Shaping a minibinder to a strand and helix of oak sucrose synthase

The surface covered by this 79-residue minibinder was formed mainly by an exposed β-strand and a neighbouring helix of sucrose synthase from Quercus. The binder laid its first strand along the target's strand and its third helix against the target's helix. All structures and outcomes described here came from computation, and no affinity was measured.

Target sequence: MSATTLKATMLNERIKSLNALQNVLRKAEDYPSAIAPETPYLEFEHKLREIGLERGWGNNAERVSEMIHHVLDLLEAPEPRTPETFLGRIPMVCNVVIMSPQGYFAQDNVLGYPDTVVYILDQVRALESEMLLRINHQGLYIIPRILIVTRFLPDAVGTTCGVRLEKVYGTEHSYILRVPSQSEKGIVRKWISRFEVWLYLDTYAEDVANELSIEFHRFVITFICFRHIHSCYL

Starting binder: MSGFFYFVIVFDKDKKRKAVFAEVEDEEDEELKEIKKVIDESENPEEVAENLKDLLKKIKDEDNKYIVELMIELIEKLR

Predicted structure:
């Protein structure tokens, strides 16, 4: 149940329990259905705020009605087993981390990067576009964040692999975050095989967790790890 | 075209909450199905990490090994 997440974003202090939320939604369900579907949220915002519903329910009456109905269905049904089914209808997932630590990652194509890197970059562009669309449709004022976490490789000459934070081309808010691998002699400065990277996995995971704690201090972080990232970096 | 396996670590820093879920896009990979099964059958993130450590010994695909080990480490580091 993500009722706590809903309360922090889409509810105000008047709603203090799941029963109160259910009752408010049942009473409110008919109001957006009774006005023109295209009516912008701002024209009826005051009605929703009076009963405890903040922004995030929709940018027009139709979308608000659909979201209210959807949340009522979730509250009255057994808890879904997959968070994607539940979270996919609610834009609480606005912080995404994509892990690609096994190879080097850059977008300038100087080194002839493999199709895996191109694929991940295309997925990030599509994902940000979809997140922005959902945020807009729900009437939220949130900036999404997608971070591709990979290795920091400052000695990869002629590339951007030595840049800690690099913006993903074609996005407004998505970045490549490069976290160095630590060794006894300092950071690992150049590419090593994924089998050698095992030596530093514990320290790397700790440093990634620290970076993410600084960057994402408020809530849900969705990690995506691409299985079968083509092993052309072996 | 490759698919993906993903897991969701719910990390609410303000409320100190953590949960782990997994989804498998490639339904033909038996190792990924077993990883998902272990996660689904565990009651909490600590159990997920311990059960995945046991499963790791049986995983043969090197990319699946990296995914499992990374998941274990992130669960433990984000405690």
């Amino acid at each position: 149940m993500s009722a706590t997440t809903l309360k922090a974003t889409m509810l105000n202090e008047r709603i203090k329990s799941l029963n109160a939320l259910q009752n408010v939604l049942r009473k409110a369900e008919d109001y957006p259905s009774a006005i023109a579907p295209e009516t912008p949220y701002l024209e009826f915002e005051h009605k929703l705020r009076e009963i405890g519903l903040e922004r995030g329910w929709g940018n027009n009456a139709e979308r608000v009605s659909e979201m209210i109905h959807h949340v009522l269905d979730l509250l009255e049904a057994p808890e879904p087993r997959t968070p994607e089914t539940f979270l996919g209808r609610i834009p609480m997932v606005c912080n995404v981390v994509i892990m690609s630590p096994q190879g080097y990652f850059a977008q300038d194509n100087v080194l002839g990067y493999p199709d895996t890197v191109v694929y991940i970059l295309d997925q990030v562009r599509a994902l940000e576009s979809e997140m922005l669309l959902r945020i807009n449709h729900q009437g939220l004022y949130i900036i999404p964040r997608i971070l591709i976490v990979t290795r920091f490789l400052p000695d990869a000459v002629g590339t951007t692999c030595g840049v800690r934070l690099e913006k993903v081309y074609g996005t407004e808010h998505s970045y490549i975050l490069r976290v160095p691998s630590q060794s006894e002699k300092g950071i690992v400065r150049k590419w090593i095989s994924r089998f050698e990277v095992w030596l530093y996995l514990d320290t790397y995971a700790e440093d990634v967790a620290n970076e993410l704690s600084i960057e994402f201090h408020r809530f849900v972080i969705t990690f995506i790890c691409f299985r079968h990232i083509h092993s052309c970096y072996l | 075209m490759s698919g993906f396996f993903y897991f969701v670590i719910v990390f609410d820093k303000d409320k100190k909450r953590k949960a782990v879920f997994a989804e498998v896009e490639d339904e033909e990979d038996e190792e990924l199905k077993e990883i998902k099964k272990v996660i689904d059958e565990s009651e909490n993130p600590e159990e997920v990490a311990e059960n995945l450590k046991d499963l790791l010994k049986k995983i043969k695909d090197e990319d699946n090994k990296y995914i499992v080990e990374l998941m274990i480490e992130l669960i433990e580091k984000l405690r």

Each variant was built on, and compared with, the best design so far, called the incumbent.

L70V was predicted to diminish binding. The binder's Leu70, in the third helix, had rested against the target's Met99, and the variant could not be placed reliably on the target. Valine is shorter and less suited to helices, so either reach or helix stability may have suffered.

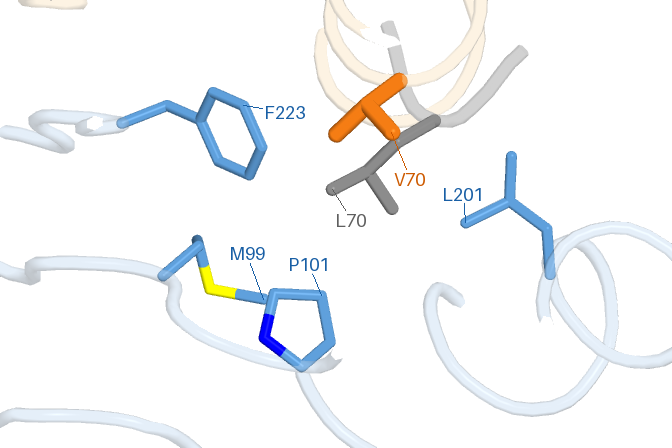
L70V near target Met99, Leu201 and Phe223, with the old side chain gray, the new one orange and target residues blue. Dashes in these pictures mark polar contacts in a single prediction; the text counts only contacts that most of the models share.

F5Q+Y6K+L78K was expected to be a weaker binder, and its placement was uncertain. In the binder's strand, Phe5 had formed a backbone hydrogen bond with target Cys225, and Tyr6 had lain against Ile224. Leu78, near the binder's end, had touched Ala209 and Phe223. Polar replacements probably suited these nonpolar partners poorly, though no single edit could be blamed.

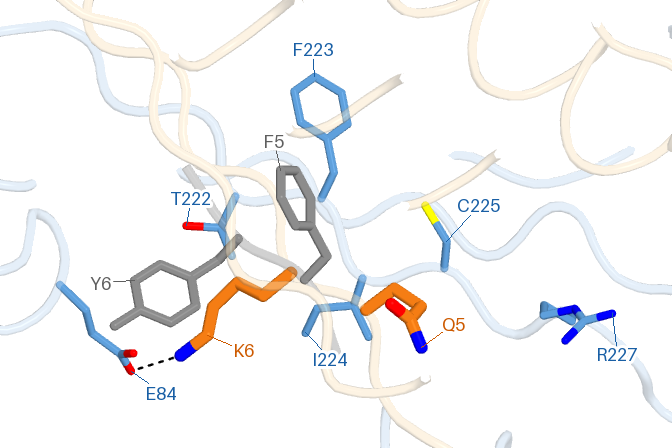
F5Q and Y6K beside target Ile224 and Cys225.

With L70E, predicted binding diminished and no dependable arrangement emerged. A carboxylate beside the target's Met99 would be costly to bury. Together with the valine result, this suggested a need for both length and hydrophobicity.

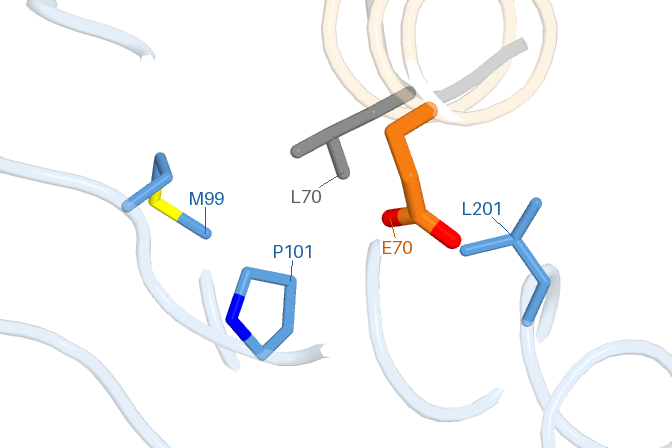
L70E, overlaid on the incumbent's pose, near target Met99 and Leu201.

F7Y+D12K+K77Y gave a weaker predicted binder whose position was unresolved. The binder's Phe7 had leaned on target Phe223, Asp12 had grazed Arg218, and Lys77 of the third helix had formed a salt bridge with Asp202. The edits added a hydroxyl at a nonpolar contact, put a positive charge near arginine and removed an ion pair, any of which could have mattered.

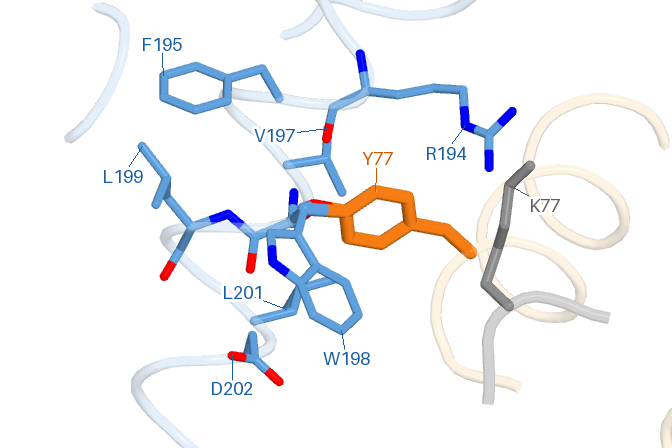
K77Y with the target helix around Trp198, Leu201 and Asp202.

F4L was expected to diminish binding, leaving no trustworthy model of the complex. The binder's Phe4, early in the strand, had contacted target Phe226. Leucine kept the position hydrophobic, and this contact alone did not explain the result.

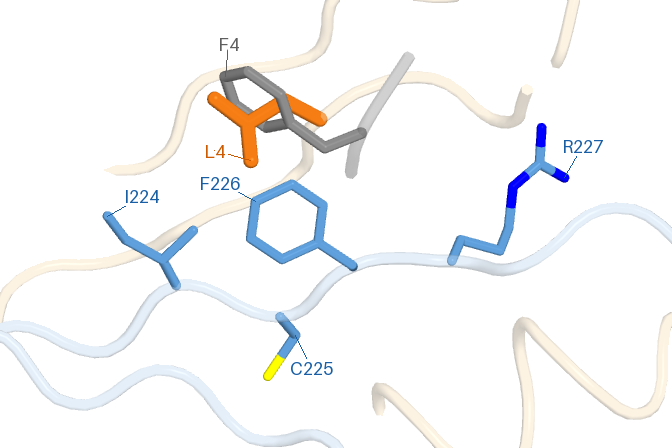
F4L beside target Phe226.

Y66Q+L70V+E73H was also predicted to be a weaker binder, with no settled placement. Along the binder's third helix, Tyr66 had touched target Gln102 and Trp198, while Glu73 had sat by Ala205 and the like-charged Asp202. Because L70V was unfavorable alone, the other edits could not be judged.

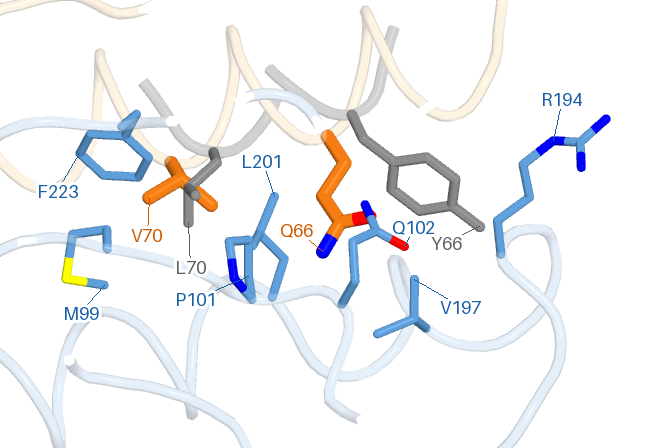
Y66Q and L70V near target Met99, Gln102 and Leu201.

L74E diminished predicted binding, and the binder's location became doubtful. Its Leu74, in the third helix, had packed against target Phe223, an aromatic surface that presumably offered a charged side chain little in exchange for lost water.

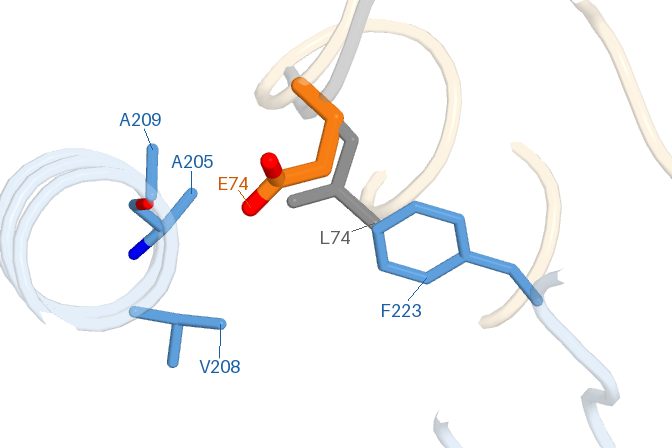
L74E, overlaid on the incumbent's pose, near target Val208 and Phe223.

K77E was expected to make a weaker binder and yielded no reliable complex. The binder's Lys77 had paired with target Asp202 and lain across Ala205 and Glu206. Reversing its charge probably turned attraction to this acidic patch into repulsion.

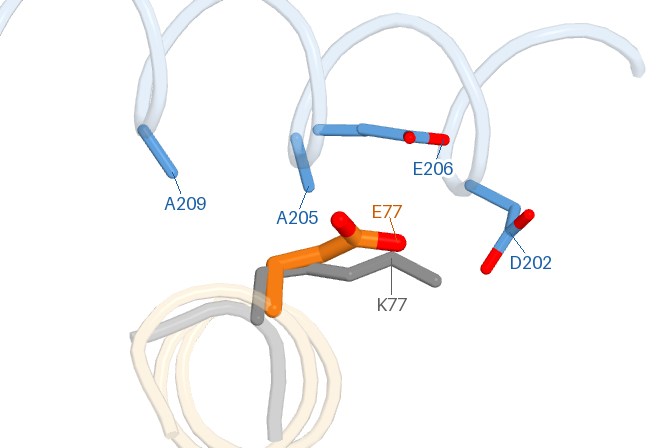
K77E, overlaid on the incumbent's pose, near target Asp202 and Glu206.

E62K left predicted binding essentially unchanged. At this position early in the binder's third helix, lysine touched target Phe195 as glutamate had, suggesting that charge mattered little. Elsewhere, binder Asp63 gained packing against Arg194, and Lys13 lost it against His217. The starting design remained the incumbent.

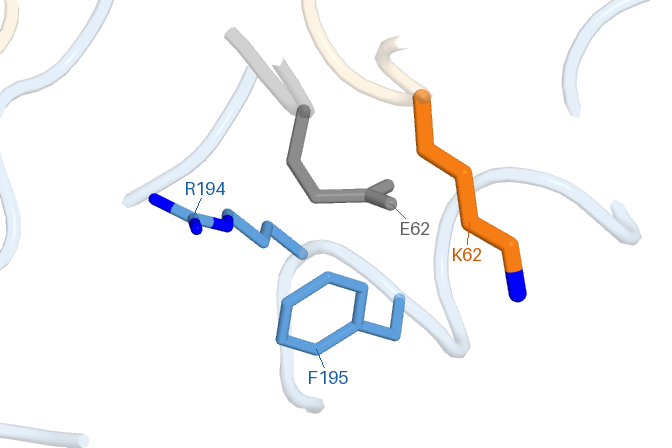
E62K beside target Arg194 and Phe195.

K13L+I67F+K77F was predicted to diminish binding, and its docking was uncertain. The binder's loop residue Lys13 had hydrogen-bonded to the backbone of target Ser213, and Ile67 of the third helix had contacted Cys225. The variant enlarged the latter and gave up Lys77's salt bridge, but the effects could not be separated.

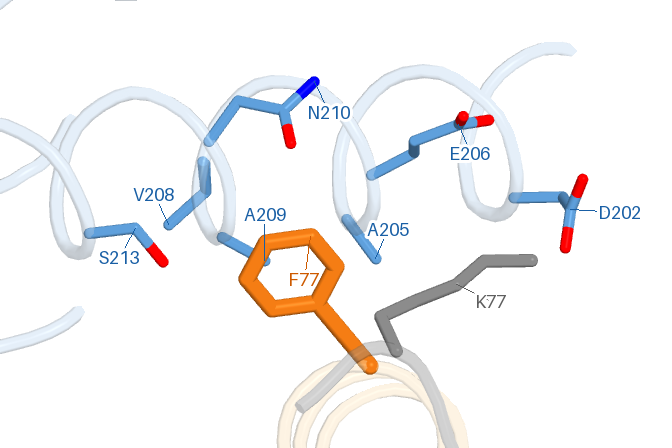
K77F, overlaid on the incumbent's pose, near target Asp202, Ala205 and Glu206.

E73L was predicted to boost binding. The binder's Glu73 had held a negative charge close to target Asp202, whereas leucine packed against Leu201, Asp202 and Ala205. The gain plausibly came from relieving repulsion while covering more nonpolar surface. Binder Phe7 and Asp14 gained hydrogen bonds to Thr222 and His217, respectively, while Asp26 lost its salt bridge with Arg227 and Tyr66 left Trp198. This variant became the incumbent, and E73L was carried forward.

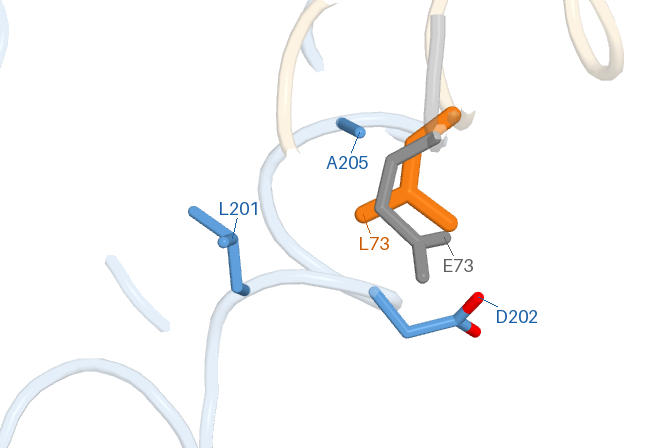
E73L beside target Leu201, Asp202 and Ala205.

N64H+K77V+L78K was expected to be a much weaker binder and could not be positioned reliably. The binder's Asn64, in the third helix, had only brushed target Arg227. In the incumbent, however, Lys77 paired with both Asp202 and Glu206, and Leu78 touched Ala209 and Phe219. Losing those ion pairs and charging a nonpolar contact were plausible causes, though neither was isolated.

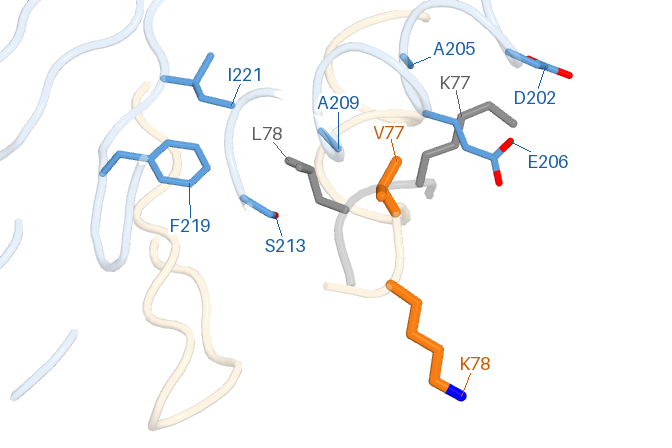
K77V and L78K near target Asp202, Glu206, Ala209 and Phe219.

For F7M+D12E+Y66H, the prediction was diminished binding. Binder Met7 kept the contact with target Phe223 but lost the hydrogen bond to Thr222, and Glu12 left Arg218. Tyr66 had nestled among Pro101, Gln102, Val197 and Leu201, whereas the smaller histidine touched and hydrogen-bonded to Trp198. The binder shifted, and its Lys13 lost hold of Ser213 and His217. The new interactions apparently did not make up for these losses.

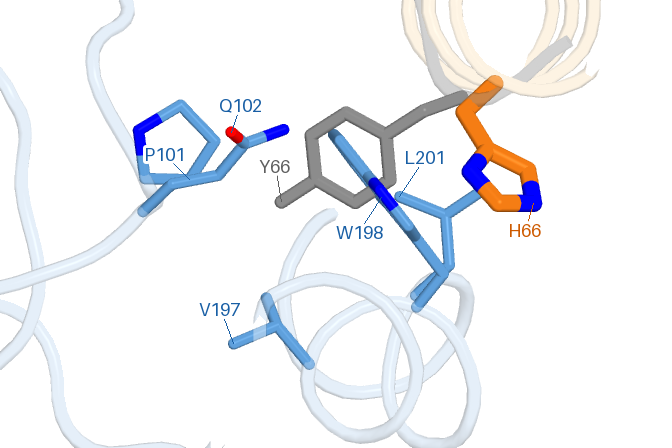
Y66H among target Pro101, Gln102, Val197, Trp198 and Leu201.

F5W+D14N+L70V was predicted to diminish binding greatly, with no credible placement. The edits enlarged the binder's Phe5, whose backbone paired with target Cys225, neutralized the loop residue Asp14 at His217, and shortened Leu70, which now rested on Leu201 and Phe223. L70V was a suspect from its earlier showing, but the others may have contributed.

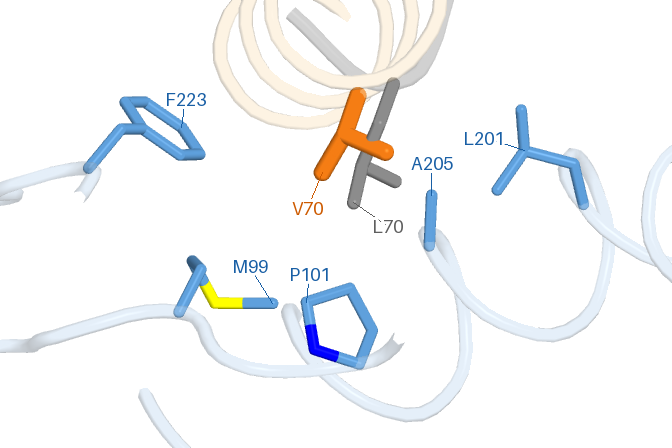
L70V near target Leu201, Ala205 and Phe223.

L70E, tried on the new incumbent, was expected to give a far weaker binder, again without a dependable model. The binder's leucine had spanned Leu201 on the target's helix and Phe223 on its strand, a hydrophobic junction that would likely exclude a charge.

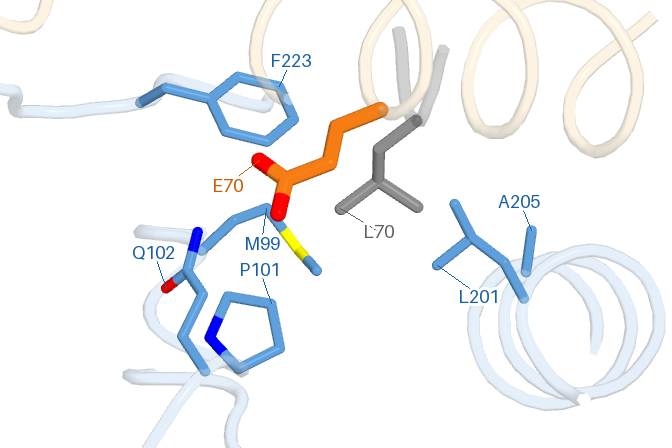
L70E, overlaid on the incumbent's pose, near target Leu201 and Phe223.

F4I+V8S+N64L was predicted to boost binding greatly. Binder Ile4 kept the contact with target Phe226, so an aromatic ring was not essential there, and β-branching may have suited the strand better than leucine had. Ser8 exchanged valine's contact with Val220 for a hydrogen bond to Thr222. Leu64 settled against Cys232, where asparagine had merely skimmed Arg227. Binder Ile67 also reached Cys232 and Tyr233, and Glu31 gained a salt bridge with Arg227. Against this, Phe7 lost its hydrogen bond to Thr222, Lys65 left Trp198, and Lys77 lost packing, but not its ion pair, with Asp202. No edit could be credited alone, and all were carried forward in the new incumbent.

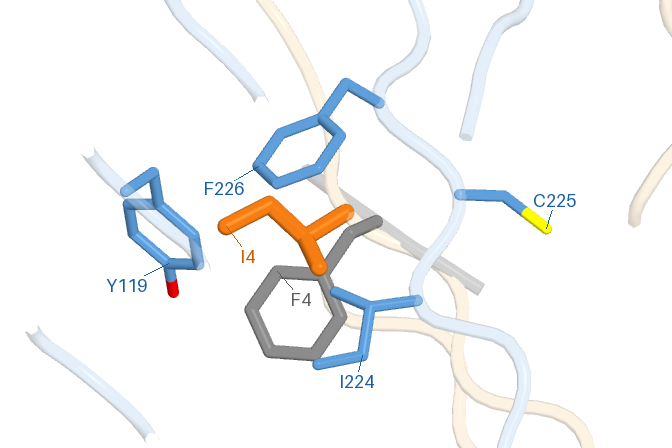
F4I beside target Ile224 and Phe226.

The best design overall was therefore F4I+V8S+N64L+E73L, which had a confidently modelled interface and was expected to be a far stronger binder than the start.

Final binder: MSGIFYFSIVFDKDKKRKAVFAEVEDEEDEELKEIKKVIDESENPEEVAENLKDLLKKIKDEDLKYIVELMILLIEKLR

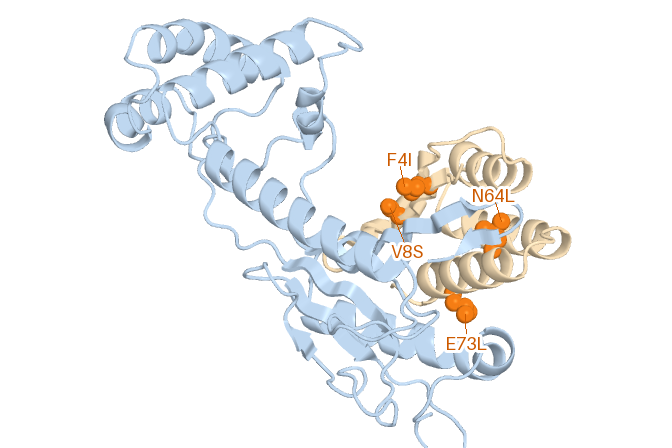
The final complex, with the target pale blue, the binder pale orange, and the side chains of F4I, V8S, N64L and E73L as orange spheres.

Against this target, the predictions favored a binder strand paired with the backbone from His217 to Arg227, backed by a helix with a hydrophobic face. They favored leucine at binder positions 70, 73 and 74, covering target Met99, Leu201, Ala205 and Phe223, and lysine at 77, facing Asp202 and Glu206. Isoleucine at 4, serine at 8 and leucine at 64 were supported as a set. Evidence for keeping Phe7, Lys13, Tyr66 and Leu78 came only from combined edits, while position 62 accepted either charge. The predictions disfavored an acidic residue at 70, 73, 74 or 77, valine at 70, and leucine in place of phenylalanine at 4.